# Fitting an antibody to a bacterial winged helix protein

The surface this antibody Fv covers is mostly helical, with exposed hydrophobic side chains around an arginine and an aspartate in an adjoining loop. It belongs to a bacterial winged helix-turn-helix domain-containing protein.

Target sequence: MFKERREYMTELNPFKDNDPAIIQRLVFNLLNKGGKYSSADISIKLHISDPRGHIAKLRQKGVPILDEWCVSELGNRYKRYFIL

Starting Fv: VH: QVQLVQSGAEVKKPGASVKVSCKASGYTFTSYLINWVRQAPGQGLEWMGWIAPKSGKTNYAQKVQGRVTMTADTSTSTAYMDLRSLRSDDTAVYYCARGLYDDFYVIPGFMTVWGQGTTVTVSS VL: DIVMTQTPLSLSVTPGQPASISCKSSQSLLTNNLFDDLYWYLQKPGQPPQLLIYEGSYRFSGVPDRFSGSGSGTDFTLKISRVEAEDVGIYYCMQGVNDTSTFGQGTKVEIK

The two are predicted to dock like this:
């Protein structure tokens, strides 16, 4: 373990939540298996707060993530994301 | 805090078996993989395999296939590696290391938490 | 089977000088044409390994920015811009393709 003094306190979780590139891979893996997922679905499945930034980054890398508008039972519009 | 604590050193004779334990704490045990990696004296790291504690699914390195069994007890958050038919070249420090698991894919190589190591000595 | 070859196997560095370690794989580590399944680990004397770099170039949280990874496919490099005494140990590259792992032979870094 590298120590700059208080910067390496073990109370920080250095793993899943602070490594955005691994989160982008998890989002890719989810979409790449097939199916259509809303932003909320992805957030719940992967325990992340907002996947849309990660989706944007994946699109910038050339991943063919498509979306479609859907309407909830309450009449609100939302998107589902998918890879063919 | 997230940690993996392994069982103590073992001395074994050729032909015997050894079972090393790895107790997890500070995180949800069933949400991650456990890898096993060994290192013979003065040698490099050698991956042995992983177990997914939630399903019991395993993937073993070809070199130890047939001699190793990896198990997990979710009630105690403990992973086990059982190596049979020991030979002198199985003398090593054995590490457990946490890898990534999601519902759909495994990323076992992302090993961010390691146990302290368990020395296993096989001598006649 | 994927073979991971590190060069050099040993490196003696004056404090404050740069160091560079090469890792070559027998097969491309680029998964889904997107992700290089290449990791760098440091094992300091008497310690378990610790993760430095994942996916070829991403620094793990808490790793100093003097460490950088580069390369893609079959050829990867770890660079230390200014070696410090705490950087002493054995550096391993590791492939993670097809849910398996294979370490390189290791590169021992010492201060001279």
């Amino acid at each position: 373990m590298f120590k700059e003094r208080r910067e390496y306190m073990t109370e920080l979780n250095p793993f899943k939540d602070n490594d955005p590139a691994i989160i982008q891979r998890l989002v890719f893996n989810l979409l790449n298996k097939g199916g259509k997922y809303s932003s909320a679905d992805i957030s719940i499945k992967l325990h992340i707060s907002d996947p849309r930034g990660h989706i944007a980054k994946l699109r910038q890398k050339g991943v063919p993530i498509l979306d479609e508008w859907c309407v909830s039972e309450l009449g609100n519009r939302y998107k589902r994301y998918f890879i063919l | 805090q997230v940690q993996l604590v392994q069982s103590g050193a073992e001395v074994k004779k050729p032909g015997a078996s050894v079972k090393v334990s790895c107790k997890a704490s500070g995180y949800t045990f069933t949400s991650y993989l456990i890898n096993w990696v060994r290192q013979a004296p003065g040698q490099g790291l050698e991956w042995m395999g992983w177990i997914a504690p939630k399903s019991g699914k395993t993937n073993y390195a070809q070199k130890v296939q047939g001699r190793v069994t990896m198990t997990a007890d979710t009630s105690t958050s403990t992973a086990y590696m059982d190596l049979r038919s020991l030979r002198s070249d199985d003398t090593a420090v054995y590490y457990c290391a946490r890898g990534l698991y999601d519902d759909f894919y495994v990323i076992p190589g992302f090993m961010t938490v390691w146990g302290q190591g368990t020395t296993v000595t096989v001598s006649s | 089977d994927i073979v991971m070859t590190q060069t050099p196997l040993s490196l003696s560095v004056t404090p404050g000088q740069p160091a560079s370690i090469s890792c070559k794989s027998s097969q491309s580590l680029l998964t889904n044409n997107l992700f290089d399944d290449l990791y760098w680990y440091l094992q300091k004397p008497g310690q378990p390994p610790q993760l430095l770099i994942y996916e070829g170039s991403y620094r793990f949280s808490g790793v100093p920015d003097r460490f950088s990874g580069s390369g893609s496919g079959t050829d990867f490099t770890l660079k230390i811009s200014r070696v410090e005494a705490e950087d002493v140990g054995i550096y391993y590259c590791m492939q993670g393709v097809n849910d398996t792992s294979t370490f390189g032979q290791g590169t021992k870094v010492e201060i001279k």

At the start, CDR-H3 lies across target I22, R25, L26 and N29, CDR-L1 covers target F28, and light D37 and E55 form salt bridges with target R25. Numbering is sequential along each chain, and binder residues are marked heavy or light. All structures and outcomes here come from computer prediction, not from an assay.

## 1. Heavy I107→V

Heavy I107, in CDR-H3, rests against target I22, R25 and L26. With valine, computed binding goes down, and the starting Fv remains the running best. The variant cannot be placed reliably, but the shorter side chain may fill this spot less well.

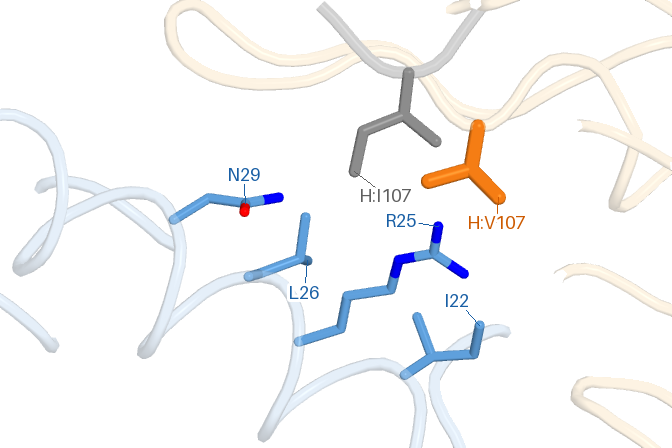
Heavy I107→V near target I22, R25, L26 and N29, with the old side chain gray, the new one orange and target residues blue. In every panel, a dashed line is a polar contact in that particular model; the description keeps to bonds found in a majority of the models.

## 2. Heavy L100→V and light S61→Y

Heavy L100 in CDR-H3 touches target I22, and light S61 in CDR-L2 hydrogen bonds to target D19. The predicted effect is negative, so neither mutation is kept. No dependable structure emerges to show whether valine's shorter reach or tyrosine's bulk is responsible.

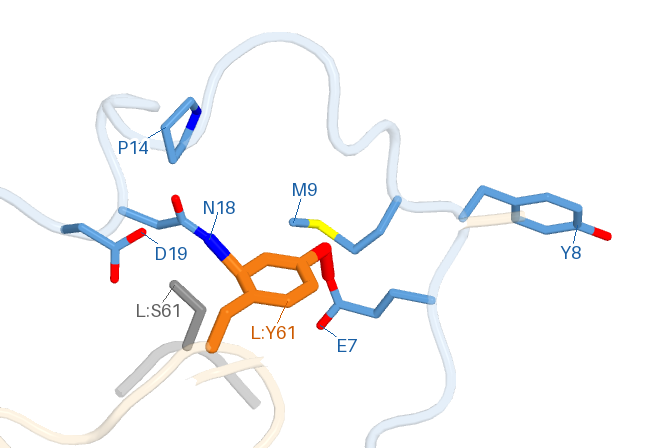
Light S61→Y with target E7, Y8, M9, P14, N18 and D19.

## 3. Heavy F110→Y

The ring of heavy F110, in CDR-H3, lies against target I22. Adding a hydroxyl raises computed binding, making this the running best. Tyrosine keeps that contact and hydrogen bonds to the backbone of target D19, so it probably gains a polar anchor at no cost in packing.

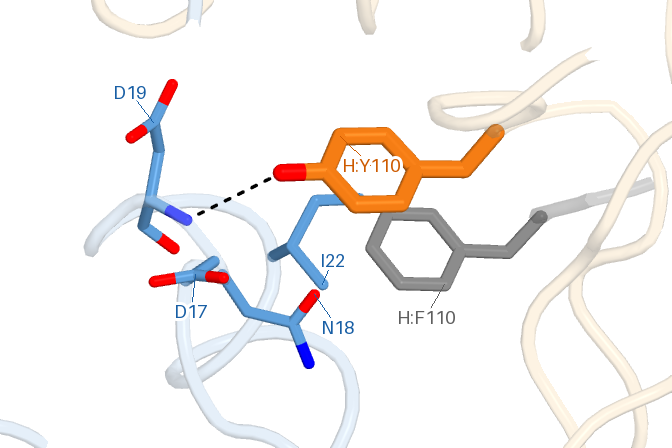
Heavy F110→Y with target D17, N18, D19 and I22.

## 4. Heavy Y32→F, heavy T112→P and light R59→Y

Heavy Y32 in CDR-H1 grazes target P14, F15 and K16, light R59 in CDR-L2 brushes target D19, and heavy T112 in CDR-H3 has no regular partner. Computed binding falls, and the set is dropped.

Heavy F32 meets target P14, while the other two positions gain no contacts. The Fv shifts, and target D19 gains a hydrogen bond from heavy Y110 but loses one from the light S61 backbone. Proline might strain the loop's base, though no mutation is isolated.

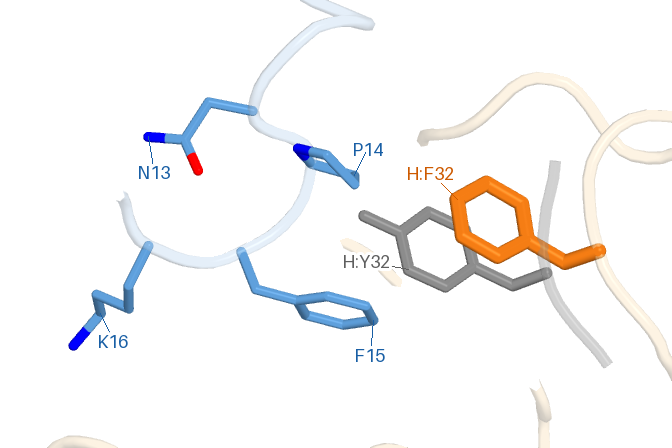
Heavy Y32→F with target N13, P14, F15 and K16.

## 5. Heavy S31→Y and light Y54→R

Heavy S31 in CDR-H1 makes no lasting contact, whereas the framework residue light Y54 covers target D19, A21 and I22. The predicted effect is strongly negative, and the running best stands. The complex is too uncertain to inspect, but replacing a ring with a charge over a partly hydrophobic patch is a plausible cause.

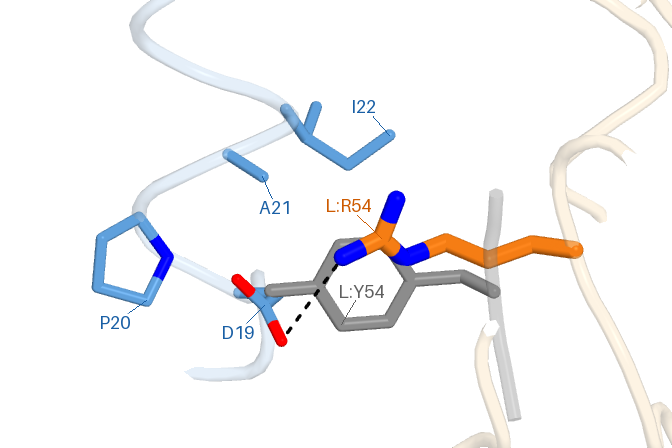
Light Y54→R with target D19, P20, A21 and I22.

## 6. Light L34→Y and light D37→Y

In CDR-L1, light L34 nestles against target F28 and V63, and light D37 pairs with target R25. Computed binding drops sharply, so both mutations are discarded. There is no trustworthy pose, although tyrosine cannot supply the salt bridge and the added rings could crowd the loop.

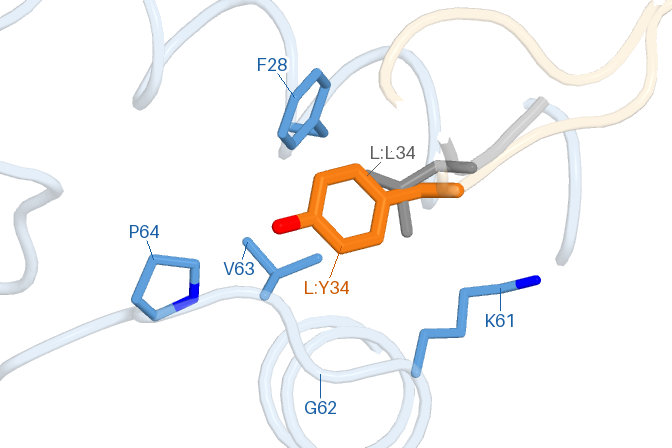
Light L34→Y with target F28, K61, G62, V63 and P64.

## 7. Heavy S31→D, heavy S55→N and heavy T112→D

These positions, one in each heavy CDR, have no consistent hold on the target. Computed binding goes down, and nothing carries forward. The new residues find no partners either, while the Fv shifts with the same hydrogen bond exchange as in design 4. The contacts leave this loss unexplained.

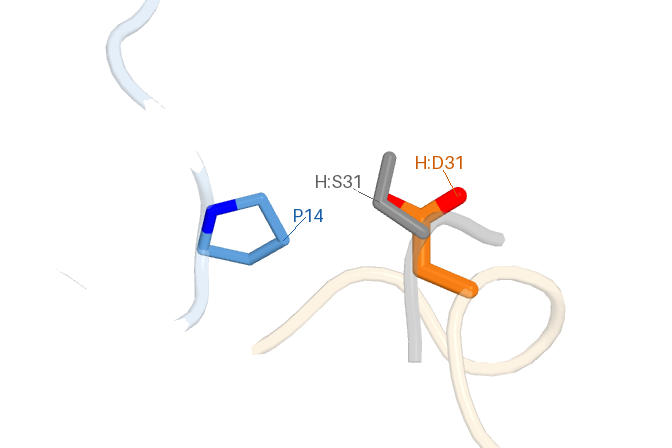
Heavy S31→D with target P14.

## 8. Heavy Y101→D and heavy T112→D

Neither CDR-H3 residue steadily engages the target. The pair has a negative predicted effect, leaving design 3 the running best. Both aspartates stay unengaged, and the heavy F104 backbone gains a hydrogen bond to target K33. That does not explain a decline, which might instead reflect loop shape or charge.

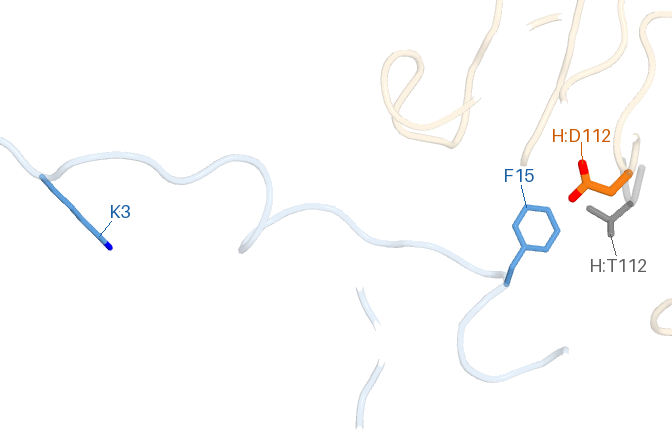
Heavy T112→D with target K3 and F15.

## 9. Heavy Y32→H, heavy L100→E and light F60→L

Heavy Y32 skims target P14 through K16, heavy L100 contacts target I22, and light F60 in CDR-L2 just reaches target D17 and D19. Computed binding declines, and all three mutations are set aside.

Heavy H32 hydrogen bonds to the target F15 backbone, heavy E100 forms a salt bridge with target K16, and light L60 stays marginal. Light S61 loses its backbone bond to target D19. Polar contacts compete with water, so the new ones may not repay the lost leucine packing.

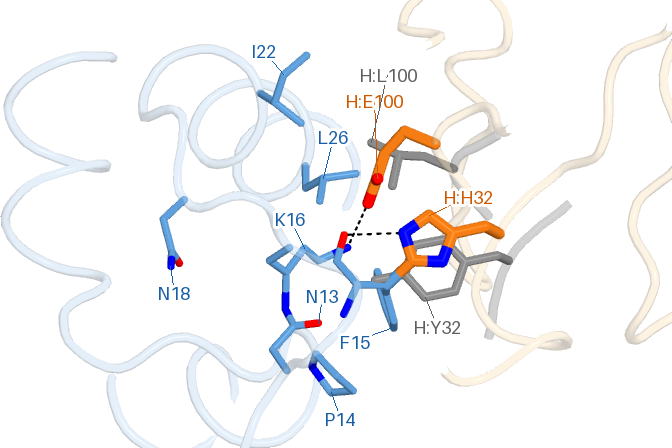
Heavy L100→E and Y32→H with target P14, F15, K16 and I22.

## 10. Heavy D102→V and light N32→E

Heavy D102 in CDR-H3 has only a glancing contact with target L46, and light N32 in CDR-L1 leans on target F28. The predicted effect is positive, and both mutations join the running best.

Heavy V102 settles onto target L26, while light E32 keeps its predecessor's contact. As the Fv shifts, heavy L100 reaches target F15 and heavy F104 reaches target N29 and L46, though light S61 loses its backbone bond to target D19. Valine suits a leucine neighbor better than aspartate does, a likely contribution that this paired change cannot confirm.

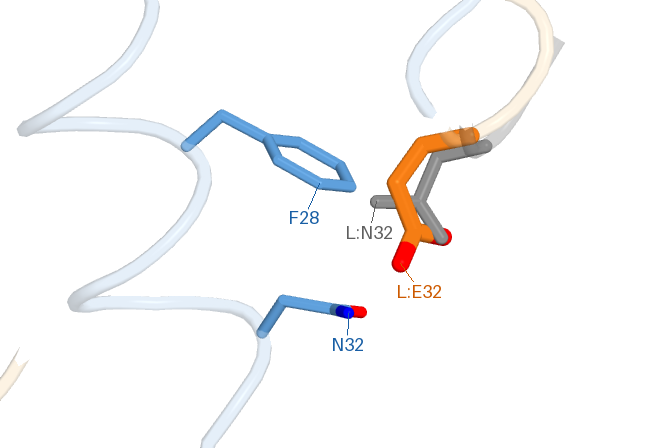
Light N32→E with target F28 and target N32.

## 11. Heavy Y110→S

Heavy Y110 hydrogen bonds to target D19 and covers target I22. Serine sends computed binding far down, so tyrosine stays. The small side chain touches target F15 instead, and heavy I107 loses target R25, although light Y54 gains a hydrogen bond to target D19. This single mutation suggests that a hydroxyl here needs the ring's reach and packing.

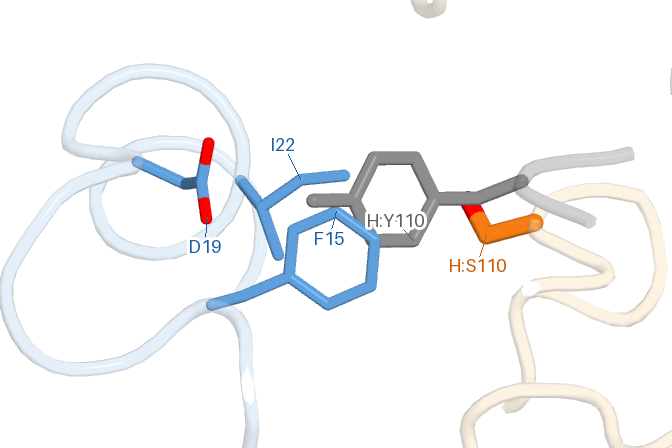
Heavy Y110→S with target F15, D19 and I22.

## 12. Heavy Y105→N and light D37→L

Heavy Y105 in CDR-H3 lies along target R25 and N29, hydrogen bonding to both, and light D37 makes a salt bridge with target R25. The predicted effect is negative, and design 10 remains the running best.

Heavy N105 touches target L26 and still bonds to target N29. Light L37 meets target R25 but cannot balance its charge, a likely cost. The pose also moves, giving heavy V102 and light Y58 extra contacts while pulling heavy F104 off target N29, L30 and K33.

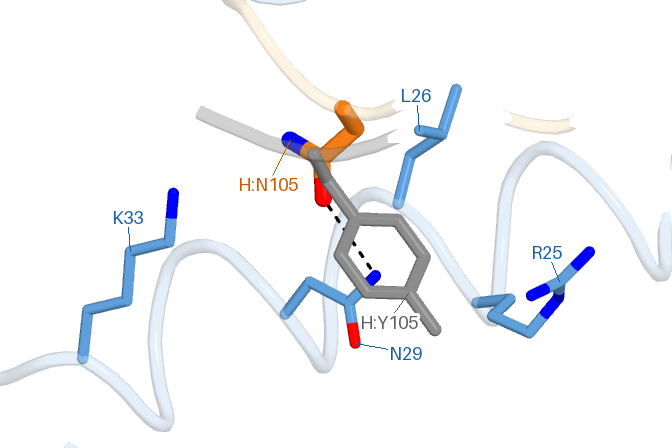
Heavy Y105→N with target R25, L26, N29 and K33.

## 13. Heavy Y32→Q, heavy F104→G and heavy Y105→T

Heavy Y32 now touches target P14 and bonds to its backbone. Heavy F104 spans target N29, L30, K33, K45 and L46, and heavy Y105 holds target R25 and N29. Computed binding goes up, and this becomes the running best.

Heavy Q32 still meets target P14, heavy G104 has no stable contact, and heavy T105 touches target L26 while bonding to target N29. Target E11 gains packing from heavy V2, a backbone hydrogen bond with heavy G26 and a salt bridge with heavy R98. Heavy I107 loses target I22, and heavy Y110 loses its bond to target D19. Smaller side chains may let the heavy chain settle differently, but no single mutation can take the credit.

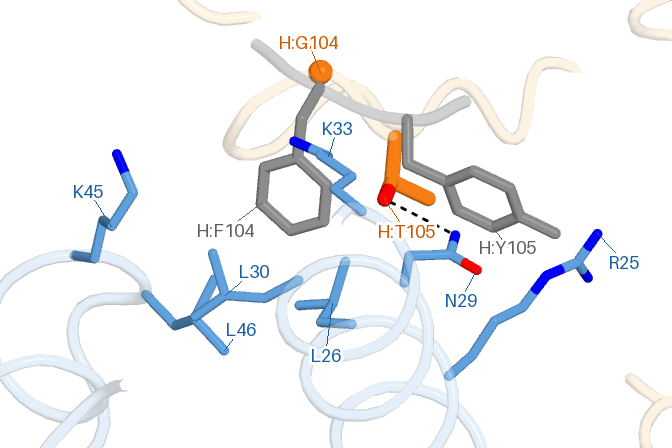
Heavy F104→G and Y105→T with target R25, L26, N29, L30, K33, K45 and L46.

## 14. Heavy S55→N and light N33→D

Neither heavy S55 in CDR-H2 nor light N33 in CDR-L1 keeps a contact with the target. Computed binding falls steeply, and the pair is rejected.

Heavy N55 remains unengaged, while light D33 touches target F28 and forms a salt bridge with target R25. New hydrogen bonds appear nearby, but light L34 and F35 come off target F28, and heavy Y110 leaves target F15. The lost hydrophobic packing probably outweighs the polar gains.

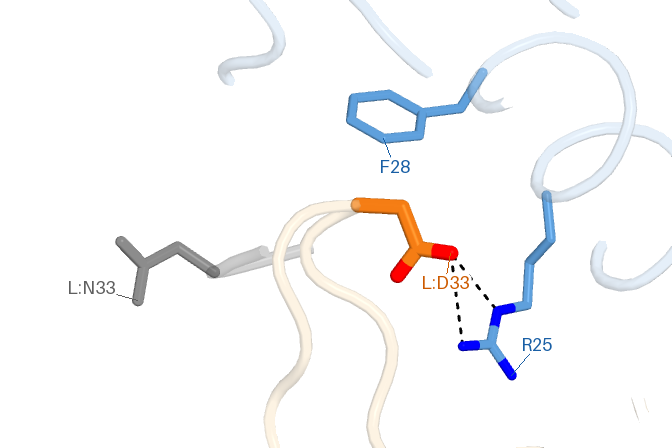
Light N33→D with target R25 and F28, the old binder laid onto the new pose.

## 15. Heavy I107→L, heavy Y110→E and light D37→G

Heavy I107 rests on target R25, heavy Y110 contacts target F15 and I22, and light D37 pairs with target R25. The predicted effect is large and negative, leaving the running best unchanged. No reliable arrangement is found, but losing both an aromatic contact and a salt bridge could account for the result.

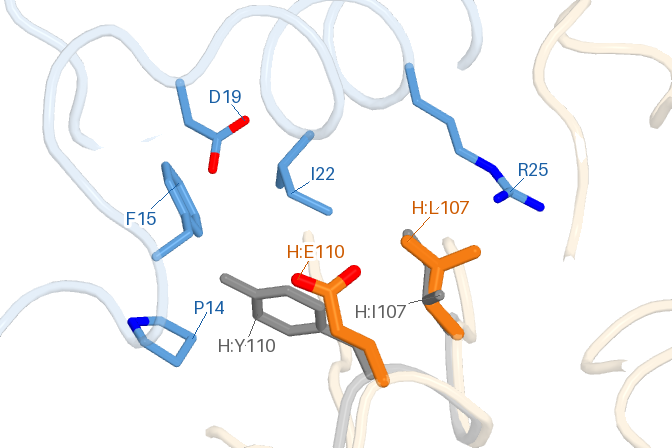
Heavy Y110→E and I107→L laid onto the earlier pose, with target P14, F15, D19, I22 and R25.

## What the predictions favor

Design 13 is the best overall, with predicted binding far above the start and a moderately confident interface. It carries heavy Y32→Q, D102→V, F104→G, Y105→T and F110→Y, plus light N32→E.

Final Fv: VH: QVQLVQSGAEVKKPGASVKVSCKASGYTFTSQLINWVRQAPGQGLEWMGWIAPKSGKTNYAQKVQGRVTMTADTSTSTAYMDLRSLRSDDTAVYYCARGLYVDGTVIPGYMTVWGQGTTVTVSS VL: DIVMTQTPLSLSVTPGQPASISCKSSQSLLTENLFDDLYWYLQKPGQPPQLLIYEGSYRFSGVPDRFSGSGSGTDFTLKISRVEAEDVGIYYCMQGVNDTSTFGQGTKVEIK

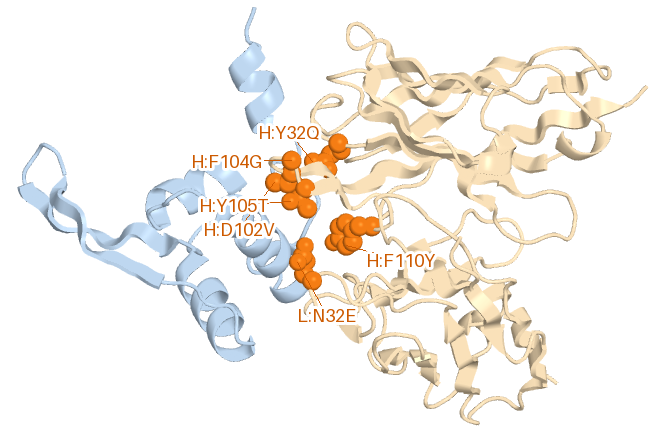
The final complex, with the target pale blue, the binder pale orange and side chains that differ from the start as orange spheres.

The clearest preferences come from single mutations: tyrosine over phenylalanine or serine at heavy 110, beside target I22, and isoleucine over valine at heavy 107, beside target R25.

With less certainty, the predictions favor hydrophobic cover from heavy L100 and light Y54 on target I22, heavy V102 on target L26, and light L34 and F35 on target F28. Complementary charges surround this core: light D37 and E55 face target R25, heavy R98 faces target E11, and heavy D103 faces target K33 and K45. Heavy 104 and 105 can be small, at least alongside heavy Q32, with threonine at 105 bonding to target N29.

The predictions disfavor designs that remove the acid at light 37, shrink heavy 110, or trade hydrophobic packing for extra salt bridges.